The binder covers a surface formed by two distant parts of the sequence of a BD-FAE-like domain-containing protein from Pseudomonadota. One is a leucine-rich, partly helical stretch near the N-terminus. The other is a mix of loop and helix near the C-terminus.

Target sequence: MTSRTSHVRARRWRAPAWAASLVALTGCTPAGLLNGLDRLTPGGDGAARVVRGAAYGADERQRLDVWAPTARRYKGEKLPVVLFFYGGGWDSGSRGDYGFAGAAYAGQGFVAVVPDYRLVPTVRFPAFLEDGALAVRWARDHAARYGGDPERITLAGHSAGGYIAGMLALDRHWLAGAGVDHRTIKAAALLAAPLDFAPFTDHRSRNAFGQWTAVADTQPISFARADAPPLFLAHGTADRVVYPRNSQRLAARLQSLGAPVSLRLYPGANHTDLVVSLARPFRGKTPALAESAAFLRSASSPPTSGRSE

Starting design, a 67-residue minibinder: SEREKFERTLRRYMKELDRLLKDFSEYERKNFYELFEFVNPQNLRYLNTLMRLVRKLVRVMKRARRQ

Folding the sequences together gives this model.
């Protein structure tokens, strides 16, 4: 019992303060590692997290972060707002692990809002849509404090988060339930999103939606309408998790209704490539960030007043 | 060829990663290995850059865990 060496290490190297903070902020989930690598990549996006864990509801998961550009050219400007909904099968994910996505869109000149939402199995459809709608309400009411323009609110999401963004854009019911006019959403970018995926063939979708008897209510394609906000739909042709036909079918439906839509298929890209390309180490993997940001910026810009073309 | 150089380098890096992550959980190790699946197999310079970032991240994580 006596030779327990608790000798004081006279000169042990300690990790710098930023290194300890990085580990505390980055989990070992796939998104967390991606976020850690992004934060370690020299140069940055020219973005900062300006809000950390603001409440948009009573539940502990009803919290969000806000990212804003730091470049001086944006000072004093009213910027478009994007709410980015992360994926993870409606049963996983956190706003902390997706800081890289917030930073990416903020570096494109957005005020980027990254909400958490309640997860399966604690909740099921439609709880995460109600949460998304409340997060949009928060952005409408508060984004101006951080340089955001409440007249230029847009949505983005990947996979399960793309589903959330798609439903909020297409089905007026959810925003109306939060007291938000559906025209508040000026555009949405849906990356590798499940949009027409019934019947449910995988455990995660059965867990999220399987209790809902009117299956069409769960499907974004059911709510395609002529007056939908402009949608950017992007998909990898090699996606075996959410088949590209999801984006292709919604695009065709919106086109047949005369609704504005842009469809981008990325040759050889798989399901995760689209969100991975939001992180700086992998940004060249697909053009998803640049193309979605350009679309959202253009589609949310005020129309040219008084000009007839 | 450039692809052959990439694959030899990747195999070498995976052996190094096995050693660096020996005290990490199976879940954590899998997630680290998956990062390398996102690299274009014709881009050796980028593979080298990624491995440098991964070494740095692992060192930071190990230091934080020891404290």
């Amino acid at each position: 019992m006596t030779s327990r060496t608790s000798h004081v290490r006279a000169r042990r190297w300690r990790a710098p303060a930023w290194a300890a903070s990085l580990v505390a902020l980055t989990g070992c989930t796939p998104a967390g590692l991606l976020n850690g690598l992004d934060r370690l990549t020299p140069g940055g996006d020219g973005a900062a997290r300006v809000v950390r864990g603001a409440a948009y509801g009573a539940d502990e998961r009803q919290r969000l972060d806000v990212w804003a550009p730091t470049a001086r050219r944006y000072k004093g400007e009213k910027l478009p707002v994007v709410l980015f909904f992360y994926g993870g099968g409606w049963d996983s994910g956190s706003r902390g692990d997706y800081g890289f996505a917030g930073a990416a869109y903020a570096g494109q000149g957005f005020v980027a809002v990254v909400p958490d939402y309640r997860l399966v199995p604690t909740v099921r459809f439609p709880a995460f849509l109600e949460d998304g709608a409340l997060a949009v309400r928060w952005a409408r009411d508060h984004a101006a404090r951080y340089g955001g323009d409440p007249e230029r609110i847009t949505l983005a999401g990947h996979s399960a988060g793309g589903y959330i963004a798609g439903m909020l854009a297409l089905d007026r019911h959810w925003l109306a339930g939060a007291g938000v006019d559906h025209r508040t959403i000026k555009a949405a970018a849906l990356l590798a999103a499940p949009l027409d995926f019934a019947p449910f063939t995988d455990h995660r979708s059965r867990n999220a939606f399987g209790q809902w008897t009117a299956v069409a209510d769960t499907q974004p394609i059911s709510f395609a309408r002529a007056d939908a906000p402009p949608l950017f739909l992007a998909h990898g042709t090699a996606d075996r998790v959410v088949y590209p036909r999801n984006s292709q079918r919604l695009a065709a439906r919106l086109q047949s209704l005369g609704a504005p839509v842009s469809l981008r298929l990325y040759p050889g890209a798989n399901h995760t490539d689209l969100v991975v390309s939001l992180a700086r180490p992998f940004r060249g993997k697909t053009p998803a960030l640049a193309e979605s940001a350009a679309f959202l910026r253009s589609a949310s810009s005020p129309p040219t007043s008084g000009r007839s073309e | 060829s450039e692809r052959e150089k990439f694959e030899r380098t990747l195999r070498r890096y995976m052996k190094e990663l096995d050693r660096l992550l020996k005290d990490f959980s199976e879940y954590e190790r899998k997630n680290f290995y998956e990062l390398f699946e996102f690299v274009n197999p014709q881009n050796l310079r980028y593979l080298n850059t990624l491995m440098r970032l991964v070494r740095k991240l692992v060192r930071v994580m190990k230091r934080a865990r020891r404290q």

The binder's second helix initially runs past target Cys28, Pro30 and Leu33, while its third lies against Leu37, Leu40 and Phe282. All structures here are predicted, and the outcomes come from computed interface scores rather than experiments.

## Trial 1: positions 28, 46 and 61

Glu28Ala + Tyr46Leu + Met61Trp is far inferior to the starting design by the score. Beforehand, Glu28 rests on target Cys28, Met61 meets Cys28 and Leu33, and Tyr46 lies against Phe282 and hydrogen-bonds to the Pro281 backbone. The variant cannot be placed reliably. Lost contacts or crowding by tryptophan could be responsible.

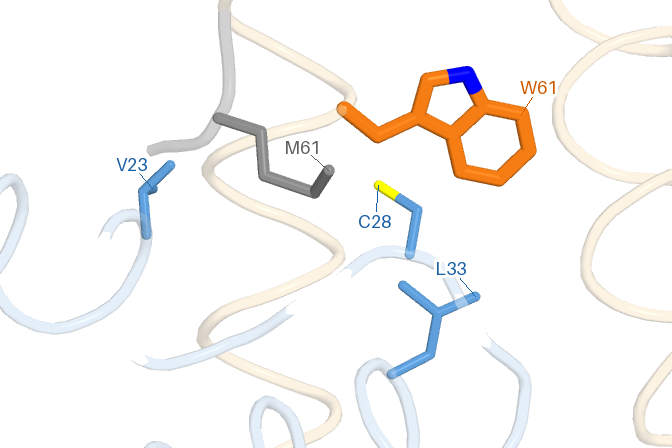
Met61Trp overlaid on the earlier pose near target Val23, Cys28 and Leu33, with the old side chain gray, the new one orange and target residues blue. Throughout, dashed lines are the polar contacts of just the one model drawn; the discussion ignores those that don't recur across predictions.

## Trial 2: positions 34, 37 and 46

Glu34Lys + Glu37Val + Tyr46Phe is far superior by the score and becomes the current lead. Phe46 lacks the hydroxyl for bonding to target Pro281, but packs against both Pro281 and Phe282. Lys34 grazes Pro30, where the glutamate had no stable contact, and Val37 gives up a faint contact with Lys285. These small differences do not explain so large a gain, and no one change can be credited.

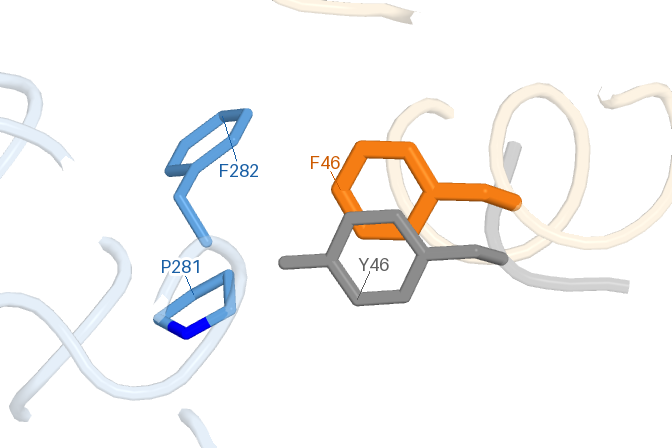
Tyr46Phe beside target Pro281 and Phe282.

## Trial 3: positions 61 and 63

With Met61Asn + Arg63Lys, the design is far inferior by the score. In the current lead, Met61 sits against target Cys28 and Leu33, while Arg63 only brushes Trp13. A short, polar asparagine may replace that nonpolar contact poorly, but the variant has no dependable pose in which to check this.

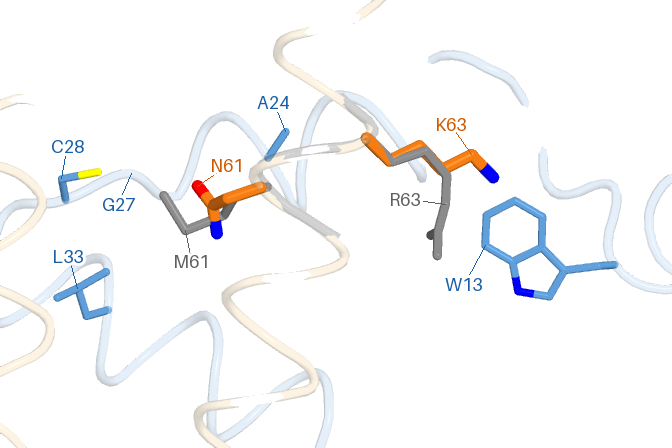
Met61Asn + Arg63Lys overlaid on the earlier pose near target Trp13, Cys28 and Leu33.

## Trial 4: positions 34, 63 and 64

Lys34Glu + Arg63Gln + Ala64Leu comes out inferior by the score. Leu64 reaches target Leu22 and Val23, whereas the alanine has no consistent contact in the current lead. The light contacts of Lys34 with Pro30 and Arg63 with Trp13 disappear. Both changes also make the binder more negative, which might matter, though the contacts leave the cause open.

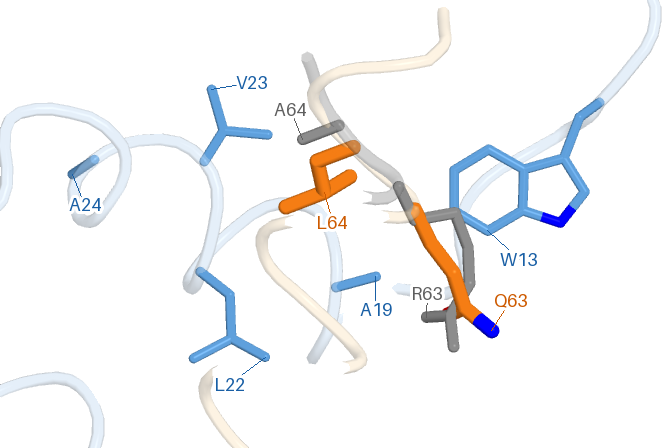
Ala64Leu + Arg63Gln near target Trp13, Leu22 and Val23.

## Trial 5: positions 27, 31 and 56

By the score, Tyr27Trp + Asn31Gln + Lys56Met is far inferior. In the current lead, Tyr27 skims target Cys28, Thr29 and Pro30, and Lys56 leans on Leu40. Asn31 packs against Pro30 and hydrogen-bonds to the Cys28 backbone. The larger side chains at 27 and 31 may crowd this loop, but the variant's placement is too uncertain to tell.

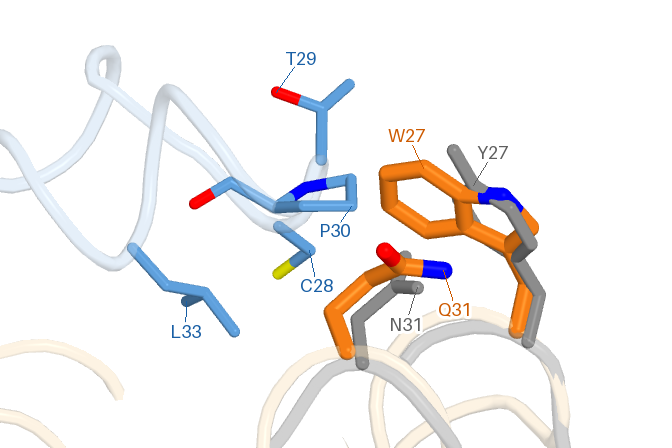
Asn31Gln + Tyr27Trp overlaid on the earlier pose near target Cys28, Thr29 and Pro30.

## Trial 6: positions 38 and 57

Phe38Val + Leu57Ile is superior by the score and takes over as the current lead. Phe38 had spread across target Thr272, Val276, Phe282 and Lys285. The smaller valine touches only Thr272, and its backbone hydrogen bond switches there from Lys285. Ile57 keeps Gly36, Leu37 and Leu40 but releases Leu33.

Elsewhere, binder Lys34 settles onto Pro30, Leu35 reaches Leu34 and Val39 meets Phe282, while Phe46 leaves Pro281. The gain may reflect this overall reseating more than either side chain.

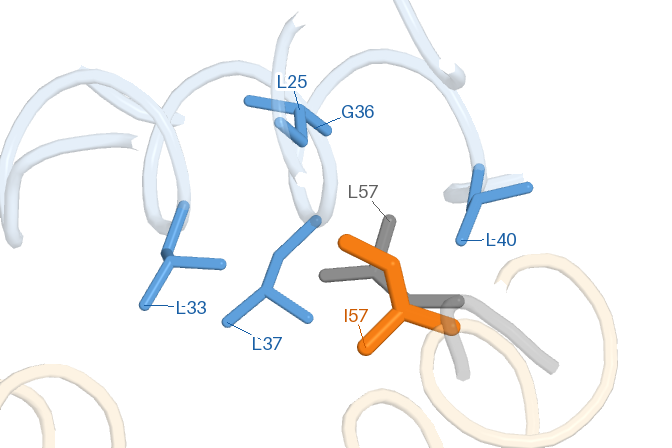
Leu57Ile among target Leu33, Gly36, Leu37 and Leu40.

## Trial 7: positions 27, 35 and 46

The combination Tyr27Trp + Leu35Phe + Phe46Asn is inferior by the score. Trp27 packs against target Cys28 and Thr29, where tyrosine made only glancing contact, and Phe35 adds Pro30 to Leu33, Leu34 and Leu37. Asn46, however, retains little of the phenylalanine's contact with Phe282, Gly284 and Lys285. Binder Asn31 also loses its bond to Cys28, and Leu53 slips off Leu40. The extra bulk may gain local packing at the expense of the wider fit.

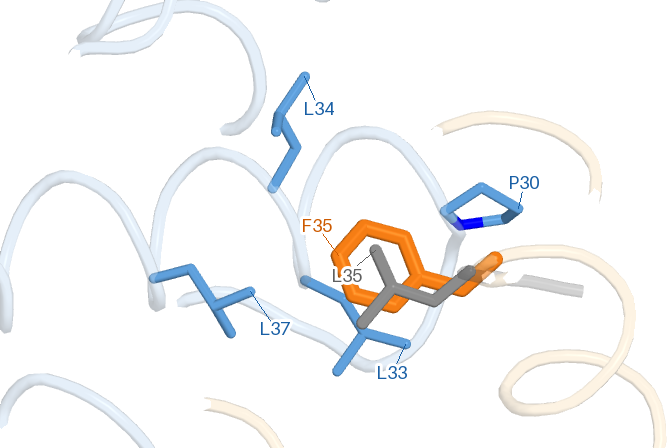
Leu35Phe beside target Pro30, Leu33, Leu34 and Leu37.

## Trial 8: position 46

Phe46Glu on its own is superior by the score, and it is carried forward in the current lead. The ring had lain against target Phe282, Gly284 and Lys285. Glutamate instead packs against Lys285 and forms a salt bridge with it. Binder Asn40 gains a hydrogen bond to Asp273, and Thr49 now meets Phe282. A negative charge beside the lysine plausibly helps, as may these neighboring adjustments.

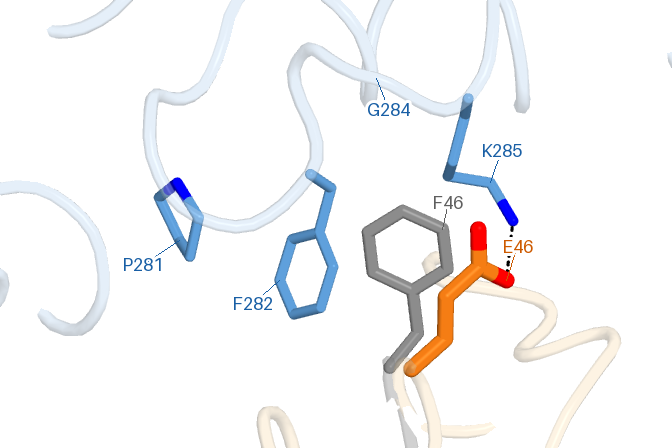
Phe46Glu near target Phe282, Gly284 and Lys285.

## Trial 9: positions 27, 34 and 35

Tyr27Asp + Lys34Ala + Leu35Val proves inferior by the score. Asp27 loses tyrosine's slight contact with target Thr29, while Ala34 still touches Pro30 as lysine did. Val35 keeps Leu33 but no longer reaches Leu34. Thinner coverage of the leucine patch is one possible cause, and the shift in charge at 27 and 34 is another.

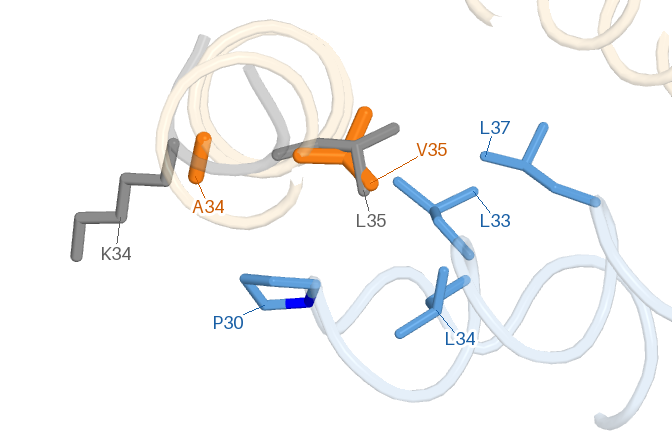
Leu35Val + Lys34Ala near target Pro30, Leu33 and Leu34.

## Trial 10: positions 38 and 61

Val38Phe + Met61Glu is about level with the current lead by the score, so neither change is kept. Phe38 preserves the packing and backbone bond with target Thr272 and adds Pro30, Ala31, Leu34 and Val276. Met61 no longer has a stable contact in the current lead, whereas Glu61 hydrogen-bonds to Ser21 and the Val23 backbone. Binder Asn31 loses its bond to Cys28, and the added contacts bring no net predicted benefit.

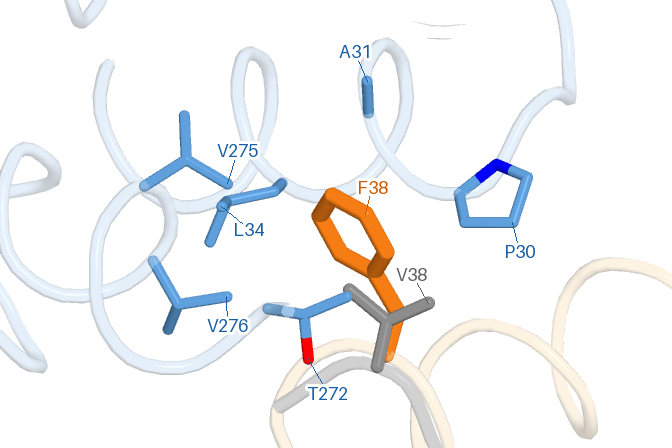
Val38Phe near target Pro30, Leu34, Thr272 and Val276.

## Trial 11: positions 34, 35 and 38

Lys34Ile + Leu35Met + Val38Lys leaves the score essentially unchanged, and the current lead stays. Ile34 takes over the contact with target Pro30. The flexible Met35 adds Pro30 and Leu37 to Leu33 and Leu34, and binder Val39 picks up Val276. Lys38 meets Thr272 as valine did, backbone bond included. A main-chain interaction would explain why such different side chains fit at 38.

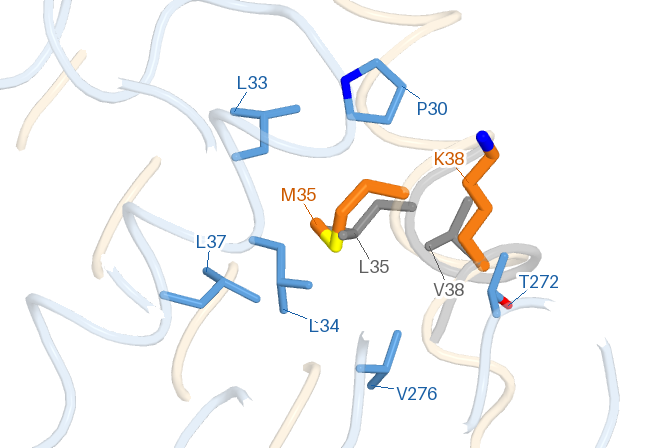
Leu35Met + Val38Lys near target Leu33, Leu34, Leu37 and Thr272.

## Trial 12: positions 38 and 46

By the score, Val38Thr + Glu46Asp is roughly equivalent to the current lead, which is retained. Threonine, shaped much like valine, keeps the same contacts with target Thr272. The shorter Asp46 loses the salt bridge and only grazes Lys285 and Phe282. A direct bridge therefore seems dispensable, and a nearby negative charge may suffice, unless threonine is offsetting a loss.

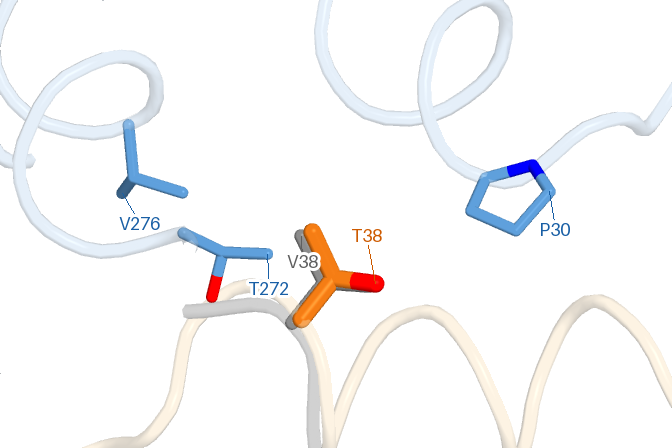
Val38Thr near target Pro30, Thr272 and Val276.

## Trial 13: positions 31 and 57

Asn31Pro + Ile57Leu is neither clearly superior nor inferior by the score, and is not adopted. Pro31 gives up the hydrogen bond to target Cys28 and the contact with Pro30, packing against Cys28 and Thr29 instead. Leu57 holds Leu37 and Leu40 and trades Gly36 for Leu22 and Leu33. Binder Tyr27 now meets Cys28 and Val54 meets Leu37, so added packing may compensate for the missing bond.

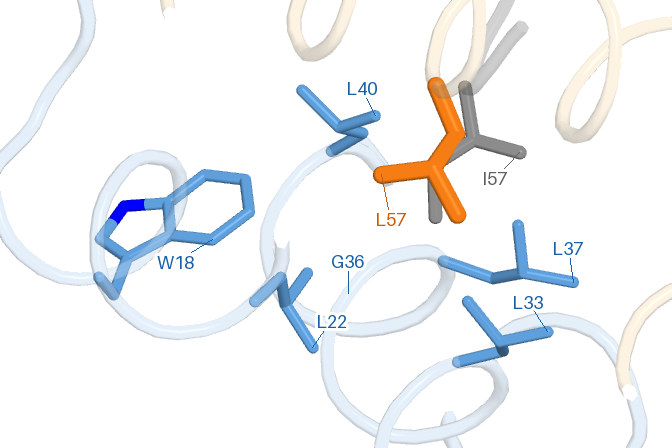
Ile57Leu among target Leu22, Leu33, Leu37 and Leu40.

## Trial 14: positions 32, 40 and 63

Phe32Trp + Asn40Trp + Arg63Asp is far inferior by the score. Trp32 lies on target Leu33 as phenylalanine did, and neither residue at 63 makes lasting contact. Trp40 keeps the backbone bond to Lys285 but loses asparagine's packing against Asn270 and its hydrogen bond to Asp273. That polar site is the clearest loss, although bulk at 32 or the charge reversal at 63 could contribute.

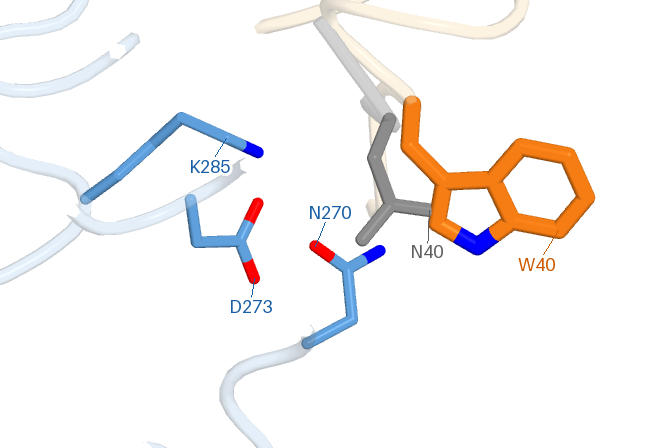
Asn40Trp near target Asn270, Asp273 and Lys285.

## What the target wants from a binder

The best design is the one from trial 8, carrying Glu34Lys + Glu37Val + Phe38Val + Tyr46Glu + Leu57Ile. It is far superior to the start by the score, and its interface is predicted with confidence.

Final design: SEREKFERTLRRYMKELDRLLKDFSEYERKNFYKLFVVVNPQNLRELNTLMRLVRKIVRVMKRARRQ

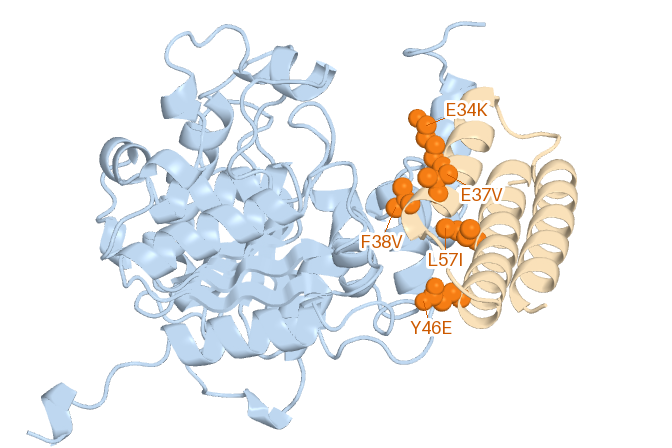
The whole final complex, with the target pale blue, the binder pale orange and side chains that differ from the start as orange spheres.

The predictions favor nonpolar coverage of the target's leucine patch. Binder Phe32 and Leu35 cover Leu33 and Leu34, Leu53 and Ile57 cover Leu37 and Leu40, and Val60 meets Trp18 and Leu22. Leucine or methionine appears to suit position 35, and either isoleucine or leucine suits 57. At the patch's edges, binder Glu28 and Asn31 meet Cys28, Lys34 rests on Pro30, and Lys56 bonds to the Leu40 backbone.

At the C-terminal site, they favor a mixed surface. Binder Val39, Thr49 and Leu50 pack against Phe282, a small polar residue at 40 bonds to Asp273, and an acidic residue at 46 faces Lys285, the only preference shown by a lone change. Backbone bonds tie position 38 to Thr272 and positions 39 and 40 to Lys285, with considerable side-chain freedom at 38.

The predictions argue against bulk added simply to gain contacts. Every variant that introduces tryptophan fares worse, as do those with valine or phenylalanine at 35 or with Tyr27 or Arg63 replaced. These changes always come with others, so they are reasons for caution rather than individual rules.